# A nanobody against a Naumannella phosphoribohydrolase

The starting design is a nanobody (VHH) that sits across a helix, a loop and a strand of its target, cytokinin riboside 5'-monophosphate phosphoribohydrolase from Naumannella.

Target: MSNAAGQVRRAGSITVFAGAAAGIDDRWAKTAYELGRLIAQGPGTLVFGAGGTGLMGAVSDGALDHGGHVVGVIPESMIEKEWARPDLTELIVTDGMHERKKIMASRADGFICLPGGAGTLEELVEIWSWVNLGFLDSRIVLLDDNGFWQPLLELVQHFERSEFLGEQTRRQLLVAEDPAEALVMALG

Starting design: QVQLVETGGGSVQAGDSLTLSCAASERSLRLLTMGWYRQVPGKEREPVAALRAADGATNYADSVEGRFTISRDNAKNTMYLRMSSLKPEDTAVYYCAALFRVSGGLARSYWGQGTQVTVSS

Predicted complex (target, then binder):
Amino acid sequence: MSNAAGQVRRAGSITVFAGAAAGIDDRWAKTAYELGRLIAQGPGTLVFGAGGTGLMGAVSDGALDHGGHVVGVIPESMIEKEWARPDLTELIVTDGMHERKKIMASRADGFICLPGGAGTLEELVEIWSWVNLGFLDSRIVLLDDNGFWQPLLELVQHFERSEFLGEQTRRQLLVAEDPAEALVMALG
Amino acid sequence: QVQLVETGGGSVQAGDSLTLSCAASERSLRLLTMGWYRQVPGKEREPVAALRAADGATNYADSVEGRFTISRDNAKNTMYLRMSSLKPEDTAVYYCAALFRVSGGLARSYWGQGTQVTVSS
């Protein structure tokens, strides 16, 4: 329950975006699992899209295995399509994708983005846009596991050099190389 | 309280067919999905098939697609899993599960006790 200073174990909530596939690099699933463990043992609450496959499955396994409070958020229409986990601490079923994203964002003390595809990127860019517009004041961390996010970072630099994006907006995307660093950055 | 009861398990030969049934006692809560999961000893429980209550849309694990069919008989409040062309690797304990909306936006899963399916070469 408490640490050496007597602090409450459940200090915060991290929303994680992650691929529904595991990808081609075995270390991505191991990193996702470790992140889940660290969230469970640190801030205590993981919020994610409820799916049980790929990196989503790995991060939620890590948190559940280590006593975390694991909250899934999913539209009713997607439960069977995304194989929503039946063993989560809390499952929030929404009427649509807009409400799903709103709840995932409103519950976040910070965001961490694991490797993934177009859906993961869409989630990242939307939250990044919300932070840039002042709708959110949360930290966004790319967990750049074995360089996965380097192509995106190169694209962002291209936007900046082409004057479609300012340096302050670019700096909103924090970059970590391991899950412990990512968690520290996300919590600020 | 929600009770799910599986029947229809047993021992069969590779290539045979078997149909599992799952009867649910609950009538008052809003059903969201029903499905089948299976567990081989020493491994994690894995999804097999799911059915969306609202419109009957289905999803199947890749390993069973084309061989298994999930269906529901609302008049009897019973879900079925028809398993064709069974293989030794289909050997597992099969669980039915149902997800109900319980309050506000929250949902809860309920599970049966499991029924053994054994497929011999």
């Amino acid at each position: 329950m408490s640490n050496a200073a007597g602090q409450v174990r459940r200090a915060g909530s991290i929303t994680v975006f992650a691929g529904a596939a595991a990808g081609i690099d075995d270390r991505w699933a191991k990193t996702a699992y470790e992140l889940g463990r660290l969230i469970a043992q640190g801030p205590g609450t993981l919020v994610f899209g409820a799916g049980g496959t790929g990196l989503m499955g790995a991060v939620s396994d890590g948190a559940l295995d280590h006593g975390g409070h694991v909250v899934g958020v999913i539209p009713e229409s997607m439960i069977e399509k995304e194989w929503a986990r039946p063993d989560l601490t809390e499952l929030i079923v929404t009427d649509g994708m807009h409400e799903r994203k709103k709840i995932m964002a409103s519950r976040a003390d910070g965001f961490i983005c694991l490797p993934g595809g177009a859906g993961t990127l869409e989630e990242l860019v939307e939250i990044w846009s919300w932070v840039n517009l002042g709708f959110l004041d949360s930290r966004i961390v790319l967990l750049d596991d074995n360089g996965f996010w380097q192509p995106l970072l190169e694209l962002v630099q291209h936007f900046e050099r082409s004057e479609f994006l300012g340096e302050q907006t670019r700096r909103q995307l924090l970059v970590a190389e391991d899950p412990a660093e990512a968690l520290v950055m996300a919590l600020g | 309280q929600v009770q799910l009861v599986e029947t229809g398990g047993g021992s069969v030969q590779a290539g045979d067919s078997l149909t599992l049934s799952c009867a649910a006692s609950e009538r008052s809560l809003r059903l969201l999905t029903m499905g089948w999961y299976r567990q081989v000893p020493g491994k994690e429980r894995e999804p097999v098939a799911a059915l969306r209550a609202a419109d009957g849309a289905t999803n199947y694990a890749d390993s069973v697609e084309g061989r298994f069919t999930i269906s529901r008989d609302n008049a009897k409040n019973t879900m079925y899993l028809r398993m064709s062309s069974l293989k030794p690797e289909d050997t597992a304990v099969y669980y039915c599960a149902a997800l109900f909306r319980v309050s506000g936006g929250l949902a809860r899963s309920y599970w049966g006790q499991g029924t053994q399916v054994t497929v011999s070469s």

Numbering runs sequentially along each chain, not by an antibody scheme. At the target's helix, binder R30 and R101 form salt bridges with E76, and binder R52 forms one with E80. Binder L32 and L99 cover a nonpolar patch made of target I79, L91 and V93. The CDR3 backbone pairs with the target's strand, while framework residues rest against W83 and P86 in the target's loop.

Every structure and outcome here is a model's prediction, and none is a laboratory measurement. Each mutant is made from the running best, initially the starting design, and compared with it.

## The nonpolar patch and its borders

Problem: Binder L32 in CDR1 lies against target E76, I79 and V93, and binder L99 in CDR3 against target I79 and L91. What do L32K and L99R do together?

Solution: The mutant ranks far worse, and the model cannot place it reliably. Burying charges against a mostly nonpolar surface is probably costly, though the two effects cannot be separated.

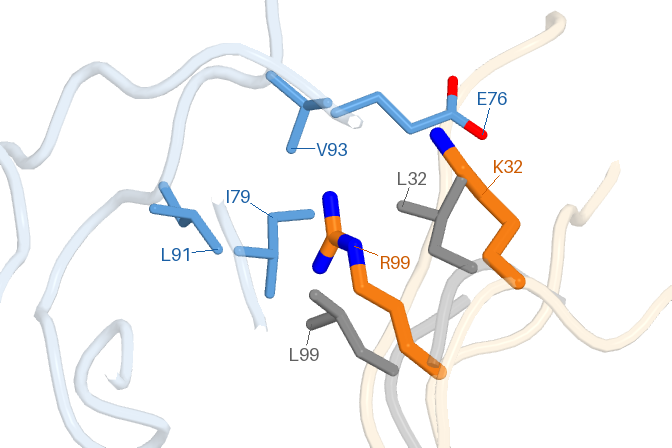
L32K and L99R laid onto the earlier pose, with old side chains in gray, new ones in orange, and target E76, I79, L91 and V93 in blue. Only one of the repeated predictions is pictured each time, with dashes for its possible hydrogen bonds; the description keeps to bonds found in a majority of the models.

Problem: Binder N59 in CDR2 hydrogen-bonds to the backbone of target E80 and rests on E80 and W83. How does N59V fare?

Solution: It is predicted to be harmless but no improvement, so the running best stays. Valine loses the hydrogen bond and keeps the packing, which suggests the bond is dispensable.

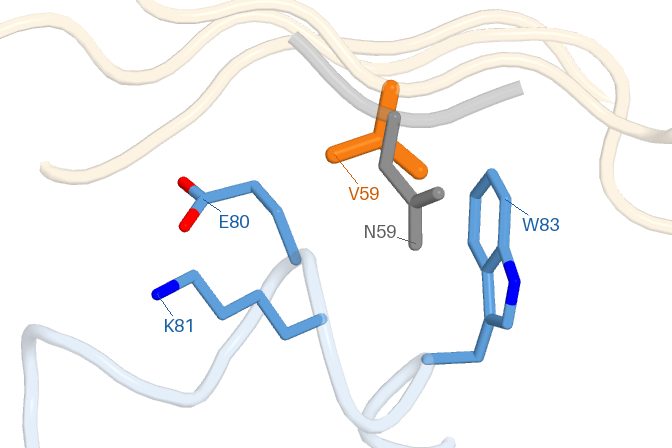
N59V beside target E80, K81 and W83.

Problem: In CDR3, R101 pairs with target E76, and G105 makes a backbone hydrogen bond with target V93. What follows from R101H with G105E?

Solution: By the model, this mutant is far less likely to bind, and it has no dependable pose. Histidine, shorter and mostly neutral, probably cannot keep the salt bridge, while glutamate adds negative charge near an acidic surface. Either could be responsible.

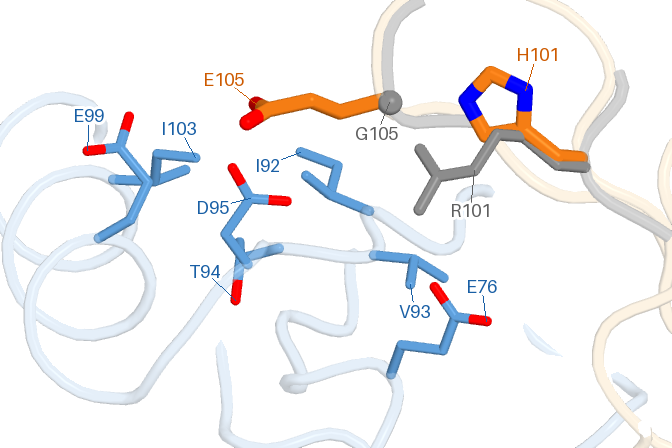
R101H and G105E among target residues including E76, V93, D95 and E99.

Problem: What if only binder R101, the partner of target E76, changes, through R101P?

Solution: This ranks far worse, and its placement is uncertain. Proline removes the positive charge and constrains the backbone, so the cost may reflect both a lost salt bridge and a reshaped CDR3.

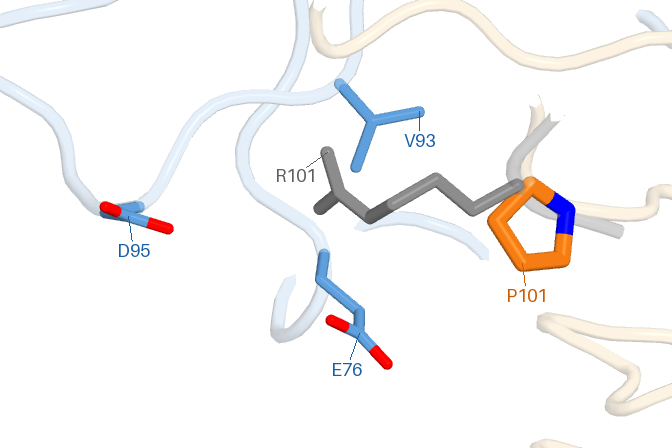
R101P near target E76, V93 and D95.

Problem: Binder L32 touches target E76, I79 and V93. How does the larger, still nonpolar side chain of L32F compare?

Solution: The substitution is predicted to be harmful. Phenylalanine reaches the same residues, but binder L99 loses contact with target I79. The ring may crowd its neighbor off their shared patch.

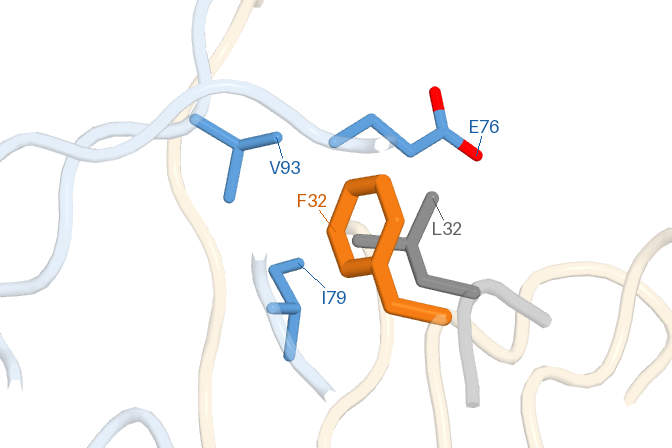
L32F with target E76, I79 and V93.

Problem: Binder L99 lies against target I79 and L91. What does the same exchange, L99F, do here?

Solution: It ranks better and becomes the running best. F99 keeps both contacts and extends to A84, R85 and P86 in the target's loop. Binder Y37 gains a hydrogen bond to the backbone of target A84, and binder A97 now meets target P86. The ring seems to fill space that leucine leaves open.

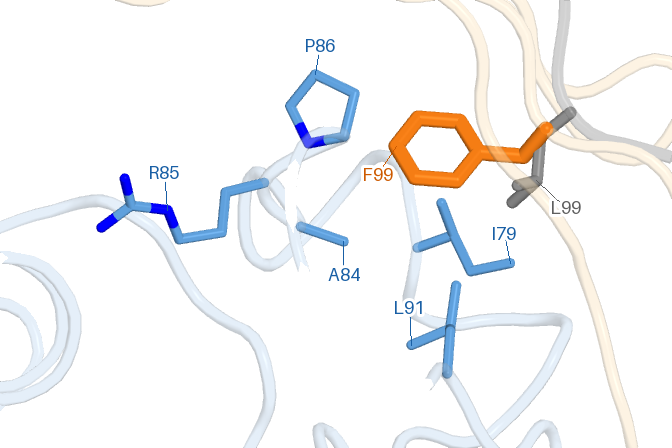
L99F with target I79, A84, R85, P86 and L91.

## The strand edge and the helix

Problem: Binder G105 bonds to target V93, backbone to backbone. What is the effect of G105S?

Solution: The ranking is about unchanged, and the substitution is not kept. The bond persists and binder A107 gains contact with target V93, so there appears to be room for a small side chain.

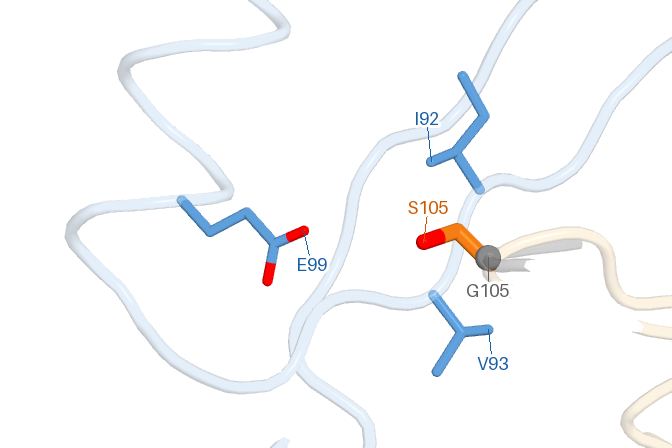
G105S near target I92, V93 and E99.

Problem: In the running best, N59 bonds to the backbones of target E80 and K81 and rests on E80 and W83. L106 in CDR3 only grazes target E90, L91 and I92. How do N59S and L106Y fare?

Solution: The pair is predicted to be very harmful. S59 keeps only faint contact with target E80 and K81, Y106 skims target L91 and V93, and binder L32 comes away from V93. Serine may be too small to cover W83 as asparagine and valine do, or the bulky tyrosine may shift CDR3.

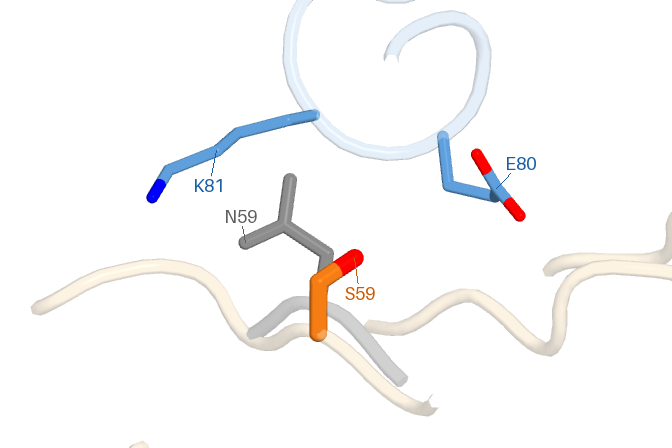
N59S beside target E80 and K81, with the old binder laid onto the new pose.

Problem: Binder L32 covers target E76, I79 and V93, while binder L106 sits loosely by the strand. What happens with L32Q and L106V?

Solution: The mutant ranks worse. Q32 hydrogen-bonds to target E76 and still touches I79 but gives up V93, and V106 hardly reaches target L91. If position 32 is responsible, the new polar bond does not repay the lost nonpolar contact.

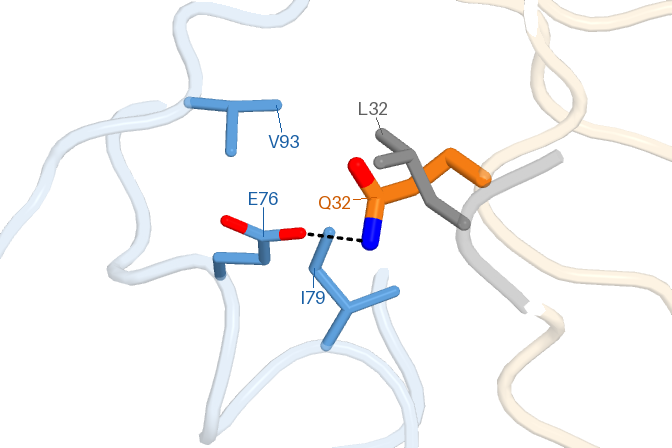
L32Q with target E76, I79 and V93.

Problem: Binder N59 contacts target E80, K81 and W83, and Y110 in CDR3 just brushes target P86. What does N59V do alongside Y110D?

Solution: Binding becomes far less likely, by the model, and no reliable pose emerges. N59V alone is tolerated in the starting design, so suspicion falls on Y110D. The tyrosine's slight target contact does not explain such a loss; perhaps it supports the fold of CDR3.

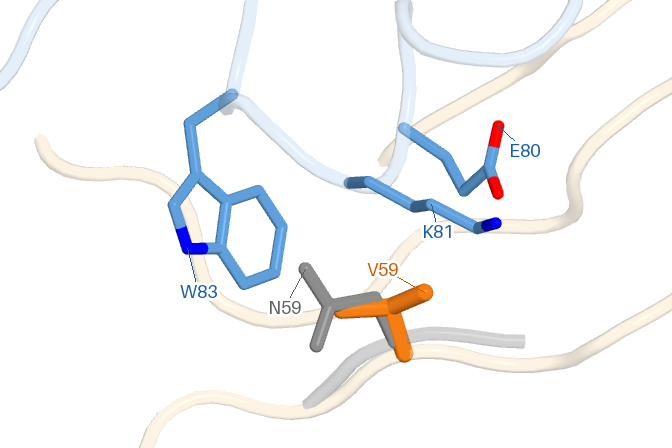
N59V laid onto the earlier pose, beside target E80, K81 and W83.

Problem: Binder L106 grazes target E90, L91 and I92, and its neighbor A107 both touches target L91 and bonds to its backbone. How do L106R and A107G compare?

Solution: Together they are predicted to be helpful, and both join L99F in the running best. G107 keeps the backbone bond, and R106 only skims target L91. Binder R101 gains contact with target V93 and binder W111 with target D87, while F99 leaves L91. CDR3 may settle differently with glycine, and arginine may suit an exposed position, but neither can be credited alone.

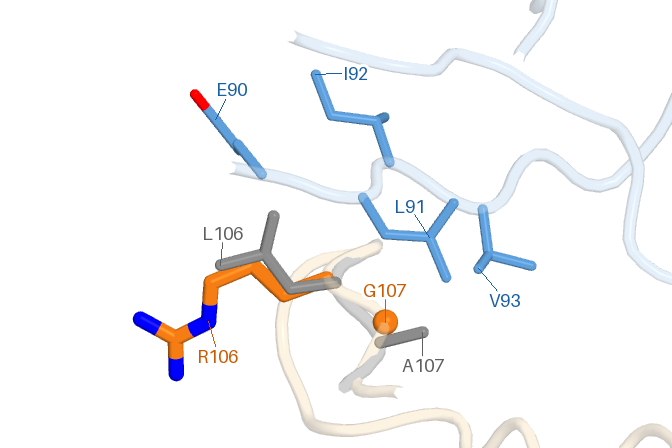
L106R and A107G along target E90, L91, I92 and V93.

Problem: Binder G105 and G107 bond to the backbones of target V93 and L91, respectively. What comes of G105D with G107N?

Solution: The mutant ranks far worse. N107 bonds to the backbone of target L91 and touches V93, and binder F99 regains L91. However, D105 makes no lasting target contact, and binder R101 loses a salt bridge to target D95. Aspartate may be repelled by nearby acids, loosening the strand pairing, though asparagine could contribute.

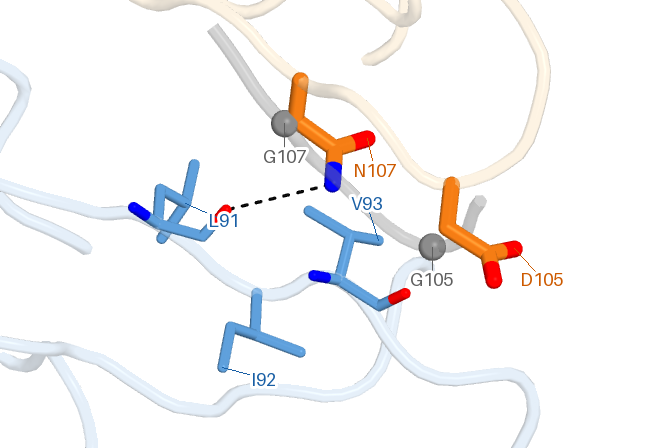
G105D and G107N along target L91, I92 and V93.

## The acidic helix and the loop around P86

Problem: R52 in CDR2 pairs with target E80 and bonds to the backbone of S77, close to the like charge of K81. S109 in CDR3 touches target P86 and bonds to its backbone. What do R52Y and S109M do?

Solution: The model finds this mutant far less likely to bind and gives it no trustworthy placement. Tyrosine cannot replace the salt bridge, and methionine may be too large beside P86. Either change could account for the drop.

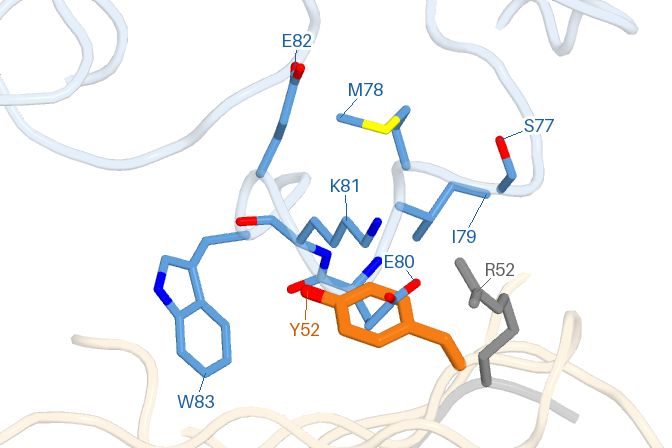
R52Y laid onto the earlier pose, with target S77 through W83.

Problem: Binder G105 bonds to the backbone of target V93, and binder S109 to that of target P86. How does G105S fare with S109G?

Solution: The mutant ranks better and becomes the running best. S105 keeps its backbone bond, G109 only brushes P86, and binder Y37 also loses its packing there. These contacts do not explain the gain. G105S alone is neutral in an earlier design, so added flexibility at 109 may matter, or the combination may.

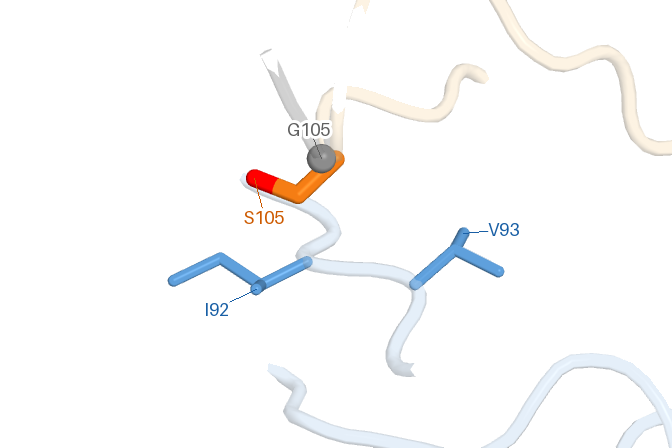
G105S beside target I92 and V93.

Problem: In CDR1, R30 forms a salt bridge with target E76, and L32 covers target E76, I79 and V93. What results from R30Y with L32N?

Solution: The substitutions are predicted to be strongly harmful. Y30 scarcely meets E76, while N32 hydrogen-bonds to it but leaves I79 and V93. Binder R101 gains a bond to the backbone of target V93, apparently too little to offset the lost charge pair and nonpolar cover.

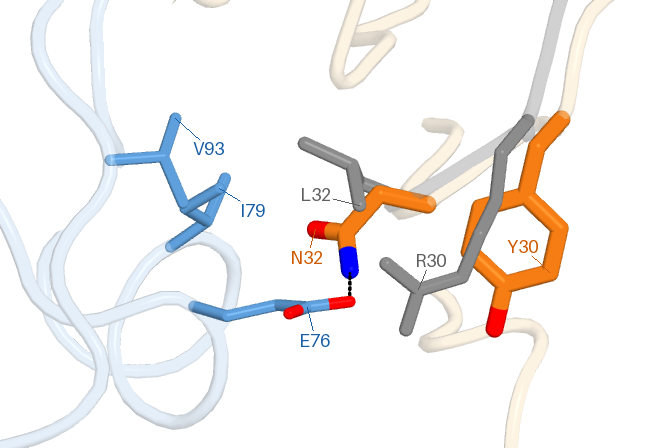
R30Y and L32N with target E76, I79 and V93.

Problem: Binder F99 lies against target I79, A84, R85 and P86, and binder G107 bonds to the backbone of target L91. What about F99P with G107N?

Solution: This ranks far worse, with no settled pose. Proline probably empties the space the aromatic ring fills and may bend CDR3. Asparagine may also fit poorly at 107, but it is never tested alone.

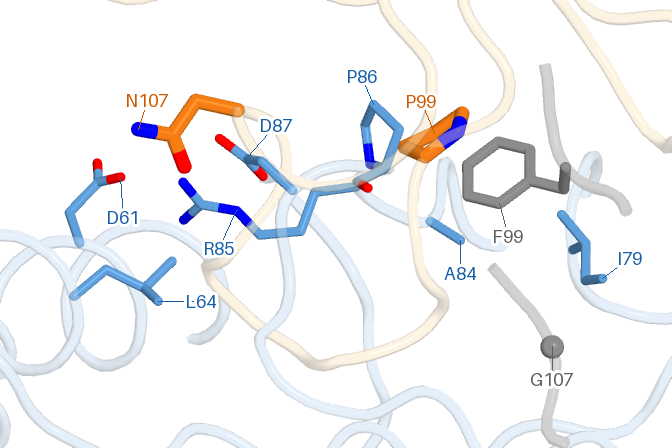
F99P and G107N laid onto the earlier pose, near target residues including I79, A84, R85 and P86.

## The whole interface

The overall best carries L99F, G105S, L106R, A107G and S109G. It ranks far better than the starting design, and the model is confident of its interface.

Final design: QVQLVETGGGSVQAGDSLTLSCAASERSLRLLTMGWYRQVPGKEREPVAALRAADGATNYADSVEGRFTISRDNAKNTMYLRMSSLKPEDTAVYYCAAFFRVSGSRGRGYWGQGTQVTVSS

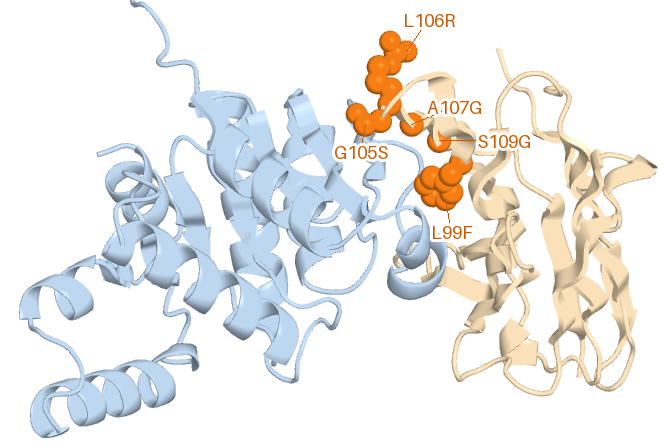
The final complex, with the target in pale blue, the binder in pale orange and the side chains that differ from the start as orange spheres.

The predictions favor a nonpolar center over target I79, with leucine at binder position 32 and phenylalanine at 99 reaching the target's loop. Around it, they favor keeping binder R30 and R101 facing target E76 and binder R52 facing E80, although only R101 is changed on its own. At binder position 59, either asparagine or valine covers target W83.

Along the target's strand, they favor backbone pairing through small residues: serine or glycine at binder position 105, and glycine at 107 alongside arginine at 106. Position 109 is best kept small, and Y110 is probably worth retaining.

They disfavor charged, polar or bulkier replacements for binder L32, proline at 99 or 101, and acidic residues at 105 or 110, though most of this evidence comes from paired substitutions. A new hydrogen bond that comes at the expense of nonpolar packing appears to be a poor trade on this surface.